Substitutions in a nanobody directed at a PTS EIIA type-4 domain

The target is a PTS EIIA type-4 domain-containing protein from Erysipelotrichales.

Target sequence: MRRLVIASHERMAEGVKNTLDFITNSSFSVYAVNAYTTQIPLENQLQSVFEEFETEDEIVILTDMLTGSVNQACIPYRNDHVFLMTGFNIPAALEILLYPQDKKLSEKELLRIVETARAQLQLVVSTEELEDE

Starting nanobody, numbered sequentially rather than by an antibody scheme: QVQLQESGGGLVQAGGSLRLSCAASGNTFRVLVMGWYRQAPGKEREFVAGIALFGSAYYADSVKGRFTISRDNAKNTVYLQMNSLKPEDTAVYYCAVGSILSKKSADSYDYWGQGTQVTVSS

Modelled complex:
């Protein structure tokens, strides 16, 4: 099963999880780790989440920022079926969830998703493009 | 709740091109993936191409390099540009939309179009 783990300082992760669940009608396995919101150490929060996963699960961890304790705590989890992406946006998260369910994730495919997601971070400069939303 | 309108099929000689379109209307809020399947007489429906919400595209090996999928989210429309067509591409092409993209499982799509015939003569 494909699992998305969102880890952030504060409740950003919860907000992103709620947004993804809303957009996708809760069709995907999404977990939120809100670091520094309780007395539970971050490493224990992560451990509790990963204990729910099966060996065959594909895991993508999304962290809020590259330089920081949250991302550092996630690095040891990386392996051949656990991937770490940092500085994400909603398009990155959605494209990971929408990646074909019967196709195996890989670093190559996730790098393509990063490129797609980076293209969605834009300064809006033309009024003709603002009709929808 | 979602209606799909396919267009662009027809008869074309081998080596030619066609462009398929499929417009989604109705309650399109959760149309996250769009794709194309095809079915030749006596064969099972097979995946052709799929595209995720922000443009990540996926192809069956048999069409890779010849077909291009794209989408226009403002119009809720998916396109399939089919180049270098072969007689083996002859089939009814179905538009499919939903929340899950699967290359093998047609059952993962929520809504299907009625199909448009593509015939490639030798």
């Amino acid at each position: 099963m494909r699992r998305l783990v969102i880890a952030s300082h504060e409740r950003m992760a919860e907000g992103v999880k709620n947004t993804l669940d809303f957009i996708t009608n809760s069709s995907f396995s999404v977990y939120a780790v809100n670091a520094y919101t309780t007395q539970i150490p971050l490493e224990n929060q992560l451990q509790s989440v990963f204990e729910e996963f099966e060996t065959e699960d594909e895991i993508v961890i999304l962290t809020d920022m590259l330089t920081g304790s949250v991302n550092q705590a996630c690095i040891p989890y990386r392996n051949d079926h656990v991937f770490l992406m940092t500085g994400f946006n909603i398009p990155a998260a959605l494209e990971i969830l929408l990646y074909p369910q019967d196709k195996k994730l890989s670093e190559k495919e996730l790098l393509r998703i990063v490129e797609t997601a980076r293209a969605q971070l834009q300064l809006v400069v033309s009024t003709e493009e603002l009709e929808d939303e | 709740q979602v209606q799909l309108q396919e267009s662009g099929g027809g008869l074309v000689q081998a080596g030619g091109s066609l462009r398929l379109s499929c417009a989604a209307s109705g309650n399109t809020f959760r149309v996250l993936v769009m794709g194309w399947y095809r079915q030749a007489p006596g064969k099972e429906r097979e995946f052709v191409a799929g595209i995720a919400l922000f443009g990540s595209a996926y192809y069956a090996d048999s069409v890779k390099g010849r077909f291009t999928i794209s989408r226009d989210n403002a119009k809720n429309t998916v396109y399939l540009q089919m180049n270098s067509l072969k007689p083996e591409d002859t089939a009814v092409y179905y538009c499919a939309v939903g929340s899950i993209l699967s290359k093998k499982s047609a059952d993962s799509y929520d809504y299907w179009g009625q199909g448009t015939q593509v015939t490639v003569s030798s």

All structures and outcomes described here are computed predictions, unverified by measurement.

The first trial makes the substitution Tyr58Pro in the binder's CDR2, a predicted loss for binding. Tyrosine rests against target Tyr99 and Pro100, whereas proline reaches only Pro100. Binder Val33 and Ala52 also leave target Leu98, and the backbone of binder Leu53 loses its hydrogen bond to target Glu95. New contacts from binder Arg30, Ser56 and Ser99 apparently do not compensate. The starting design remains the parent sequence, the best so far and the basis for the next trial.

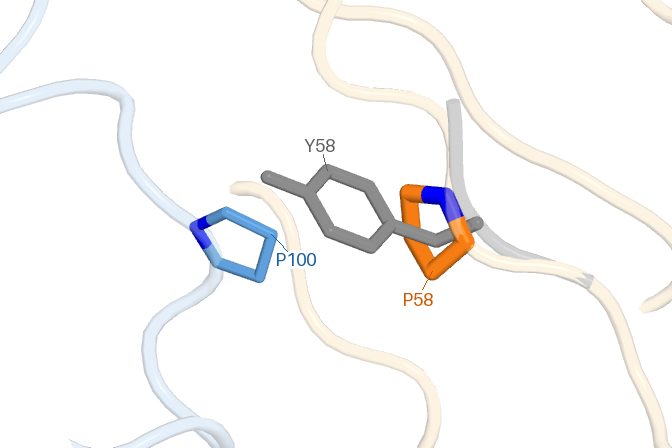
Tyr58Pro near target Pro100, with the old binder laid onto the new pose, the old side chain gray, the new one orange and the target blue. Only one of the repeated predictions is pictured each time, with dashes for its possible hydrogen bonds; the text goes by what most predictions agree on, which may be fewer bonds.

When the CDR1 variant Arg30Leu is set against the parent sequence, its predicted binding is inferior. Arginine donates a hydrogen bond to the backbone of target Phe22 and lies against target Asn25. A leucine side chain cannot form that bond, which may explain the decline, although the variant cannot be placed reliably enough to read its contacts. Arg30 stays.

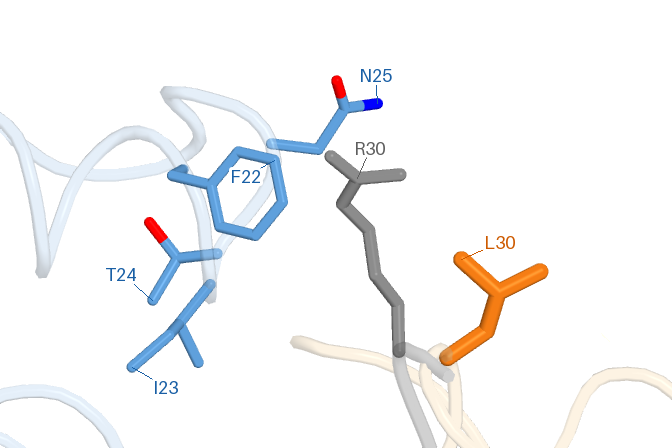
Arg30Leu beside target Phe22, Ile23, Thr24 and Asn25.

If the binder takes on Lys103His in CDR3, its engagement with the target is expected to be greatly enhanced. The backbone hydrogen bond to target Asp102 persists, and histidine adds packing against target Pro100 and the target's own Lys103. The compact, largely neutral ring probably covers surface that the flexible lysine leaves unused. His103 enters the parent sequence.

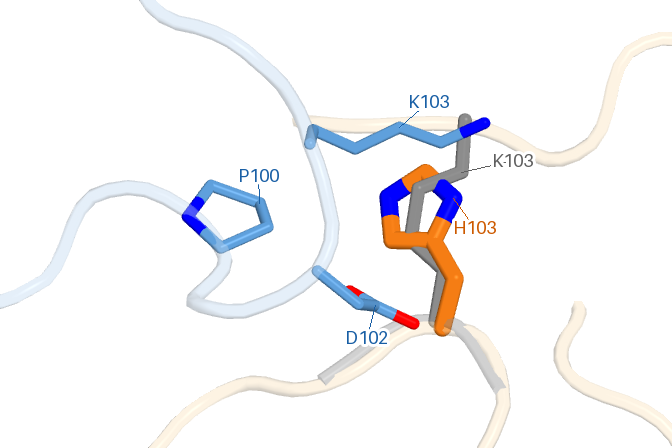
Binder Lys103His with target Pro100, Asp102 and Lys103.

Phe54Asp, in CDR2, pushes predicted binding sharply downward. Phenylalanine nestles among the target's helical residues Pro91, Leu94, Glu95 and Gln120, while its backbone bonds to Glu95. The variant has no dependable modelled position. Aspartate plausibly fails both by removing a broad nonpolar surface and by bringing a negative charge near Glu95, and it is not adopted.

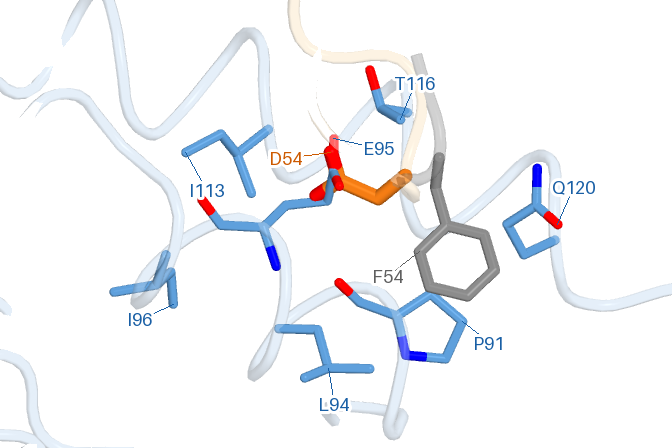
Phe54Asp, with the variant laid onto the earlier pose, among target residues including Pro91, Leu94, Glu95 and Gln120.

In the CDR3 variant Ser99Val, modelled recognition of the target improves over the parent sequence. Serine only grazes target Phe28 and Leu98, but valine settles against target Thr24 and Phe28, suggesting that its branched side chain fills a gap. Binder Arg30 also gains a hydrogen bond to the backbone of target Ile23. Val99 is carried forward.

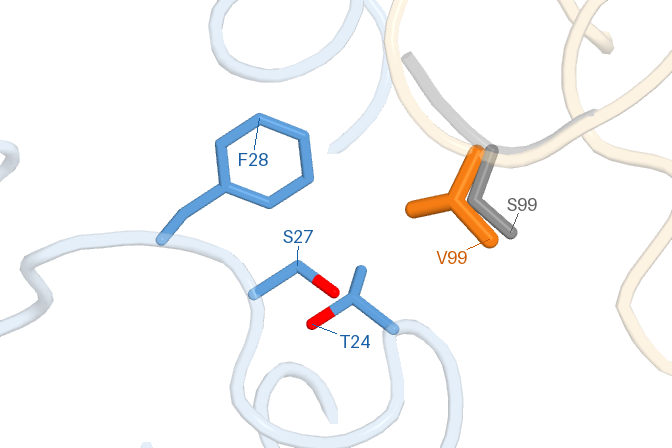
Ser99Val beside target Thr24, Ser27 and Phe28.

Arg30Asn, in CDR1, counts as a predicted setback for binding. Asparagine keeps the hydrogen bond to the backbone of target Ile23 but gives up the bond to target Phe22 and the contact with target Asn25, presumably for lack of reach. In CDR2, the backbone bonds to target Glu95 disappear, while binder Ser56 and Tyr58 gain bonds to target Arg112. The substitution is dropped.

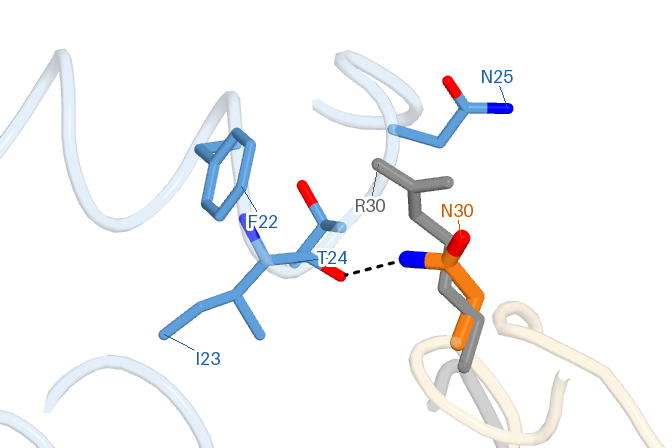
Arg30Asn with target Phe22, Ile23, Thr24 and Asn25.

Compared with the parent sequence, the CDR3 variant Ser105Asn shows superior computed binding. Either polar side chain merely brushes target Asp102, and binder Lys104 stops packing against that residue, so the contacts do not explain the gain. Asn105 joins His103 and Val99 in the parent sequence.

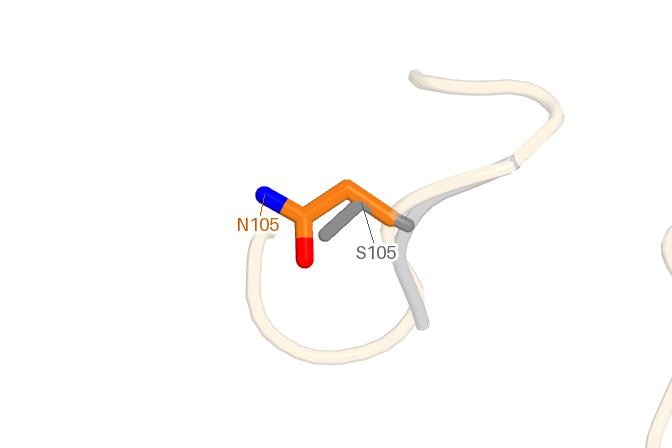
Ser105Asn, with no target residue near enough to be drawn.

If this updated binder takes on Arg30Asn, its engagement is predicted to be impaired. Asparagine again bonds to the backbone of target Ile23 while losing target Phe22 and Asn25, and binder Ser56 loses its backbone bond to target Glu95. A penalty in both backgrounds suggests that arginine's long side chain matters here, and it is retained.

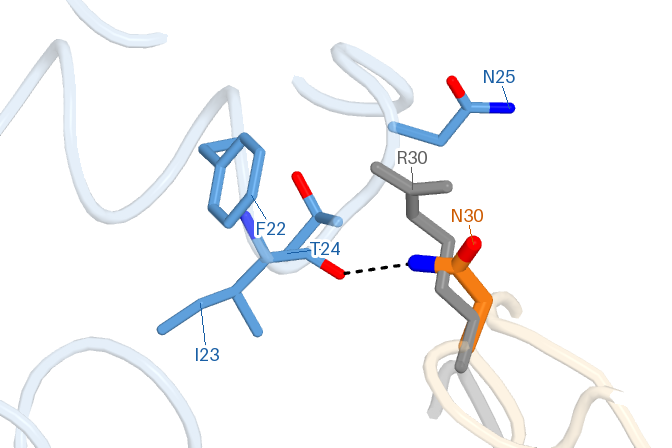
Arg30Asn in the updated binder, beside target Phe22 through Asn25.

Lys104Gly, in CDR3, leaves predicted binding about where it is. The hydrogen bond to target Asp102 comes from the backbone, so glycine supplies it too. The lysine side chain seems to add little, despite the opposite charge nearby. The parent sequence is unchanged.

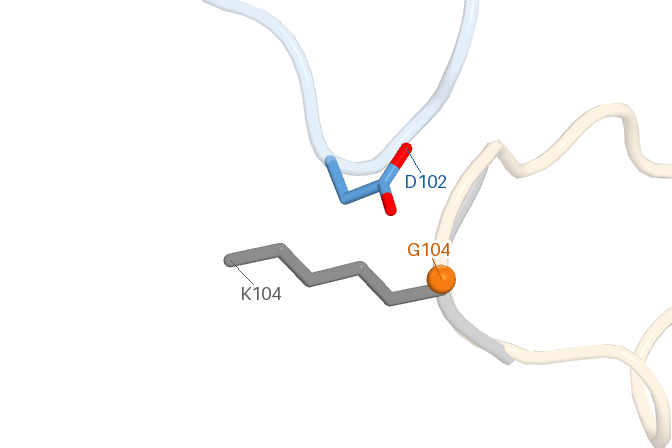
Lys104Gly next to target Asp102.

In the CDR3 variant His103Arg, modelled recognition roughly equals that of the parent sequence. Arginine keeps the backbone bond to target Asp102 and adds a salt bridge, packing and a hydrogen bond to that residue's backbone. However, it loses target Pro100 and brings a positive charge close to target Lys103, which it still touches. These effects may cancel, and His103 stays.

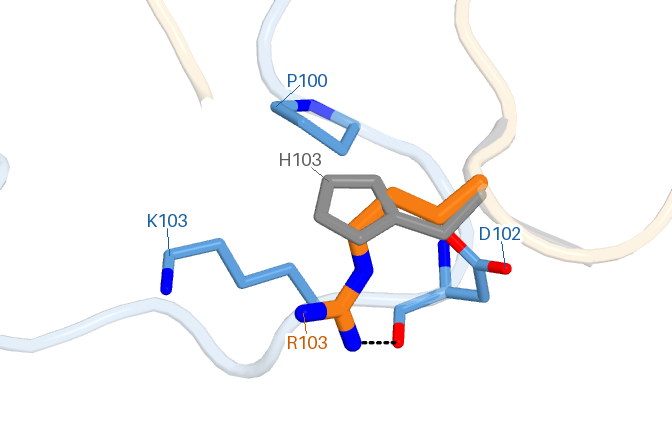
Binder His103Arg with target Pro100, Asp102 and Lys103.

Leu53His, in CDR2, is essentially neutral for predicted binding. Both residues bond to target Glu95 through the backbone, which probably explains why a polar ring can stand in for a hydrocarbon side chain. The parent sequence keeps Leu53.

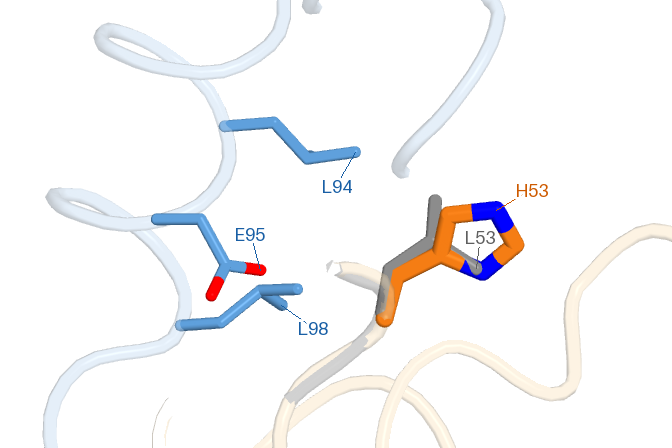
Leu53His near target Leu94, Glu95 and Leu98.

Set against the parent sequence, the CDR3 variant Ser102Asn has weaker predicted binding. The serine hydroxyl forms a hydrogen bond with target Asp102, whereas asparagine only leans on it, as binder His103 now does too. The longer amide can donate hydrogen bonds but seems to lack the geometry to do so here. Ser102 is kept.

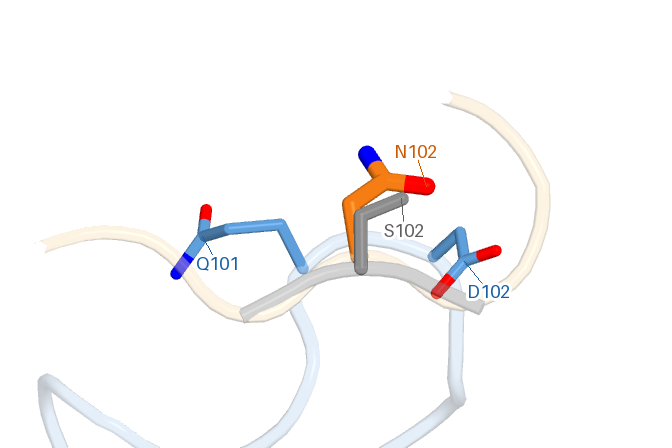
Binder Ser102Asn beside target Gln101 and Asp102.

With Val99Thr in CDR3, engagement with the target is expected to be about preserved. Threonine has nearly the shape of valine and likewise touches target Thr24 and Phe28, although binder Phe29 loses contact with target Ile23. Taken with the poorer showing of serine, this suggests that branched bulk matters more than strict hydrophobicity. Val99 remains.

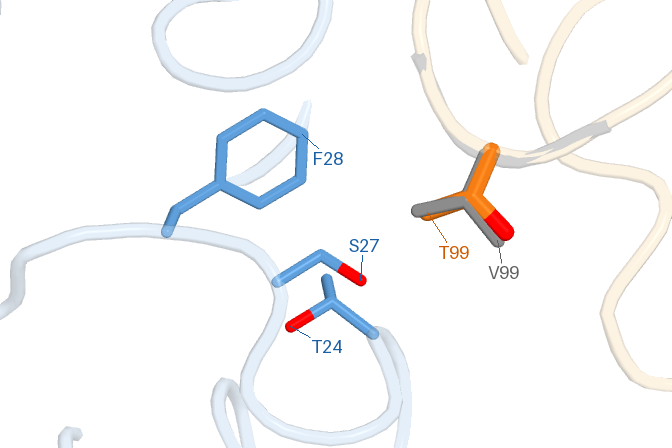
Val99Thr with target Thr24, Ser27 and Phe28.

Leu53Val, in CDR2, moves computed binding downward. Valine only skims target Leu98, binder Val33 loses its contact there, and the backbones of binder positions 53, 54 and 56 all release target Glu95. Binder Ser56 and Tyr58 gain bonds to target Arg112, apparently a poor exchange. Unlike leucine and histidine, valine branches right beside the backbone, which may distort the loop. It is not carried forward.

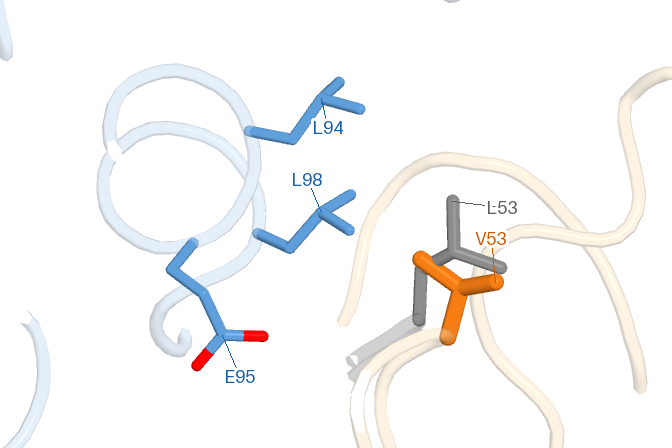
Leu53Val near target Leu94, Glu95 and Leu98.

In the CDR1 variant Leu32Met, predicted recognition is far poorer than in the parent sequence. Leucine spans target Ile23, Thr24 and Leu98, while methionine touches only Leu98. Binder Arg30 trades its hydrogen bond to target Ile23 for packing, and binder Leu53 and Ser56 lose their backbone bonds to target Glu95. Since methionine is also nonpolar, the site probably depends on leucine's forked shape. Leu32 stays.

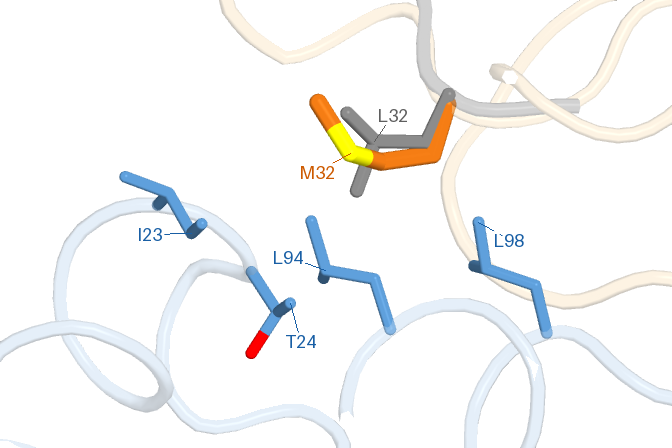
Leu32Met among target Ile23, Thr24, Leu94 and Leu98.

Tyr58Pro, made in CDR2 of the current parent sequence, is a heavy predicted loss for binding. As before, proline keeps target Pro100 but not Tyr99, binder Val33 leaves target Leu98, and binder Leu53 releases target Glu95. Binder Arg30 also loses its bond to target Ile23. Proline removes the aromatic ring and constrains the backbone, either of which could spread the disturbance. Tyr58 is retained.

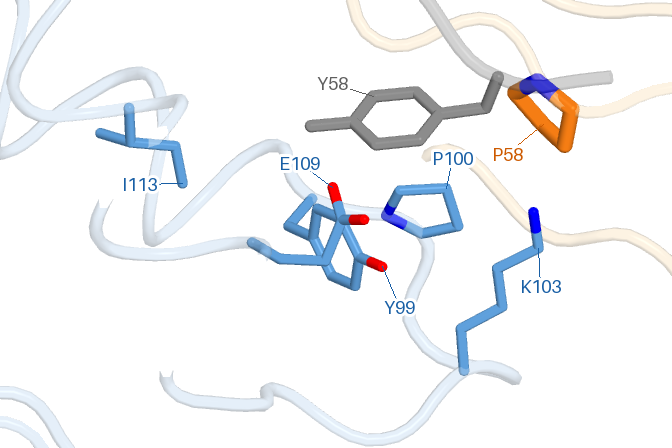
Tyr58Pro with target Tyr99, Pro100, Lys103, Glu109 and Ile113.

The best design overall is Ser99Val/Lys103His/Ser105Asn, which has a confidently modelled interface and is predicted to bind far better than the starting nanobody.

Final sequence: QVQLQESGGGLVQAGGSLRLSCAASGNTFRVLVMGWYRQAPGKEREFVAGIALFGSAYYADSVKGRFTISRDNAKNTVYLQMNSLKPEDTAVYYCAVGVILSHKNADSYDYWGQGTQVTVSS

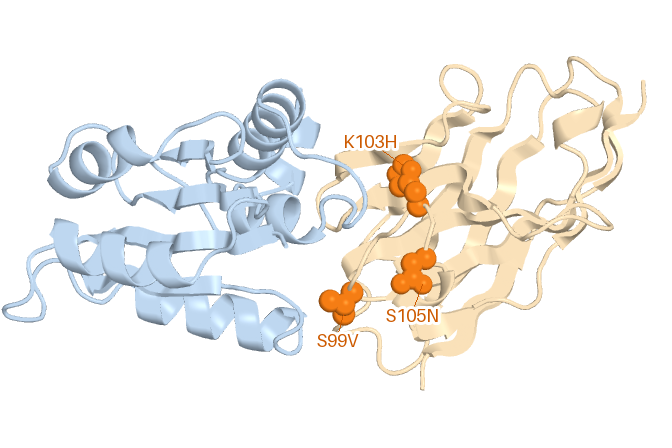
The final complex, with the target pale blue, the binder pale orange and the side chains of Ser99Val/Lys103His/Ser105Asn as orange spheres.

For this target, the predictions favor closely fitted nonpolar and aromatic side chains: binder Leu32 across target Ile23, Thr24 and Leu98, binder Phe54 against target Pro91 and Leu94, and binder Tyr58 on target Tyr99 and Pro100. Around these they favor well-placed hydrogen bonds, from the long binder Arg30 to the target backbone at Phe22 and Ile23, from the CDR2 backbone to target Glu95, and from the small binder Ser102 to target Asp102.

The predicted gains lie in CDR3. Binder position 99 suits a small branched residue, valine or threonine. Position 103 suits histidine or arginine, both of which reach target Lys103, and position 105 prefers asparagine to serine for reasons the contacts leave open. Glycine at binder position 104 and histidine at 53 are tolerated without benefit. The predictions argue most strongly against aspartate at 54, methionine at 32 and proline at 58, and also against valine at 53, asparagine at 102, and the shorter leucine or asparagine at 30.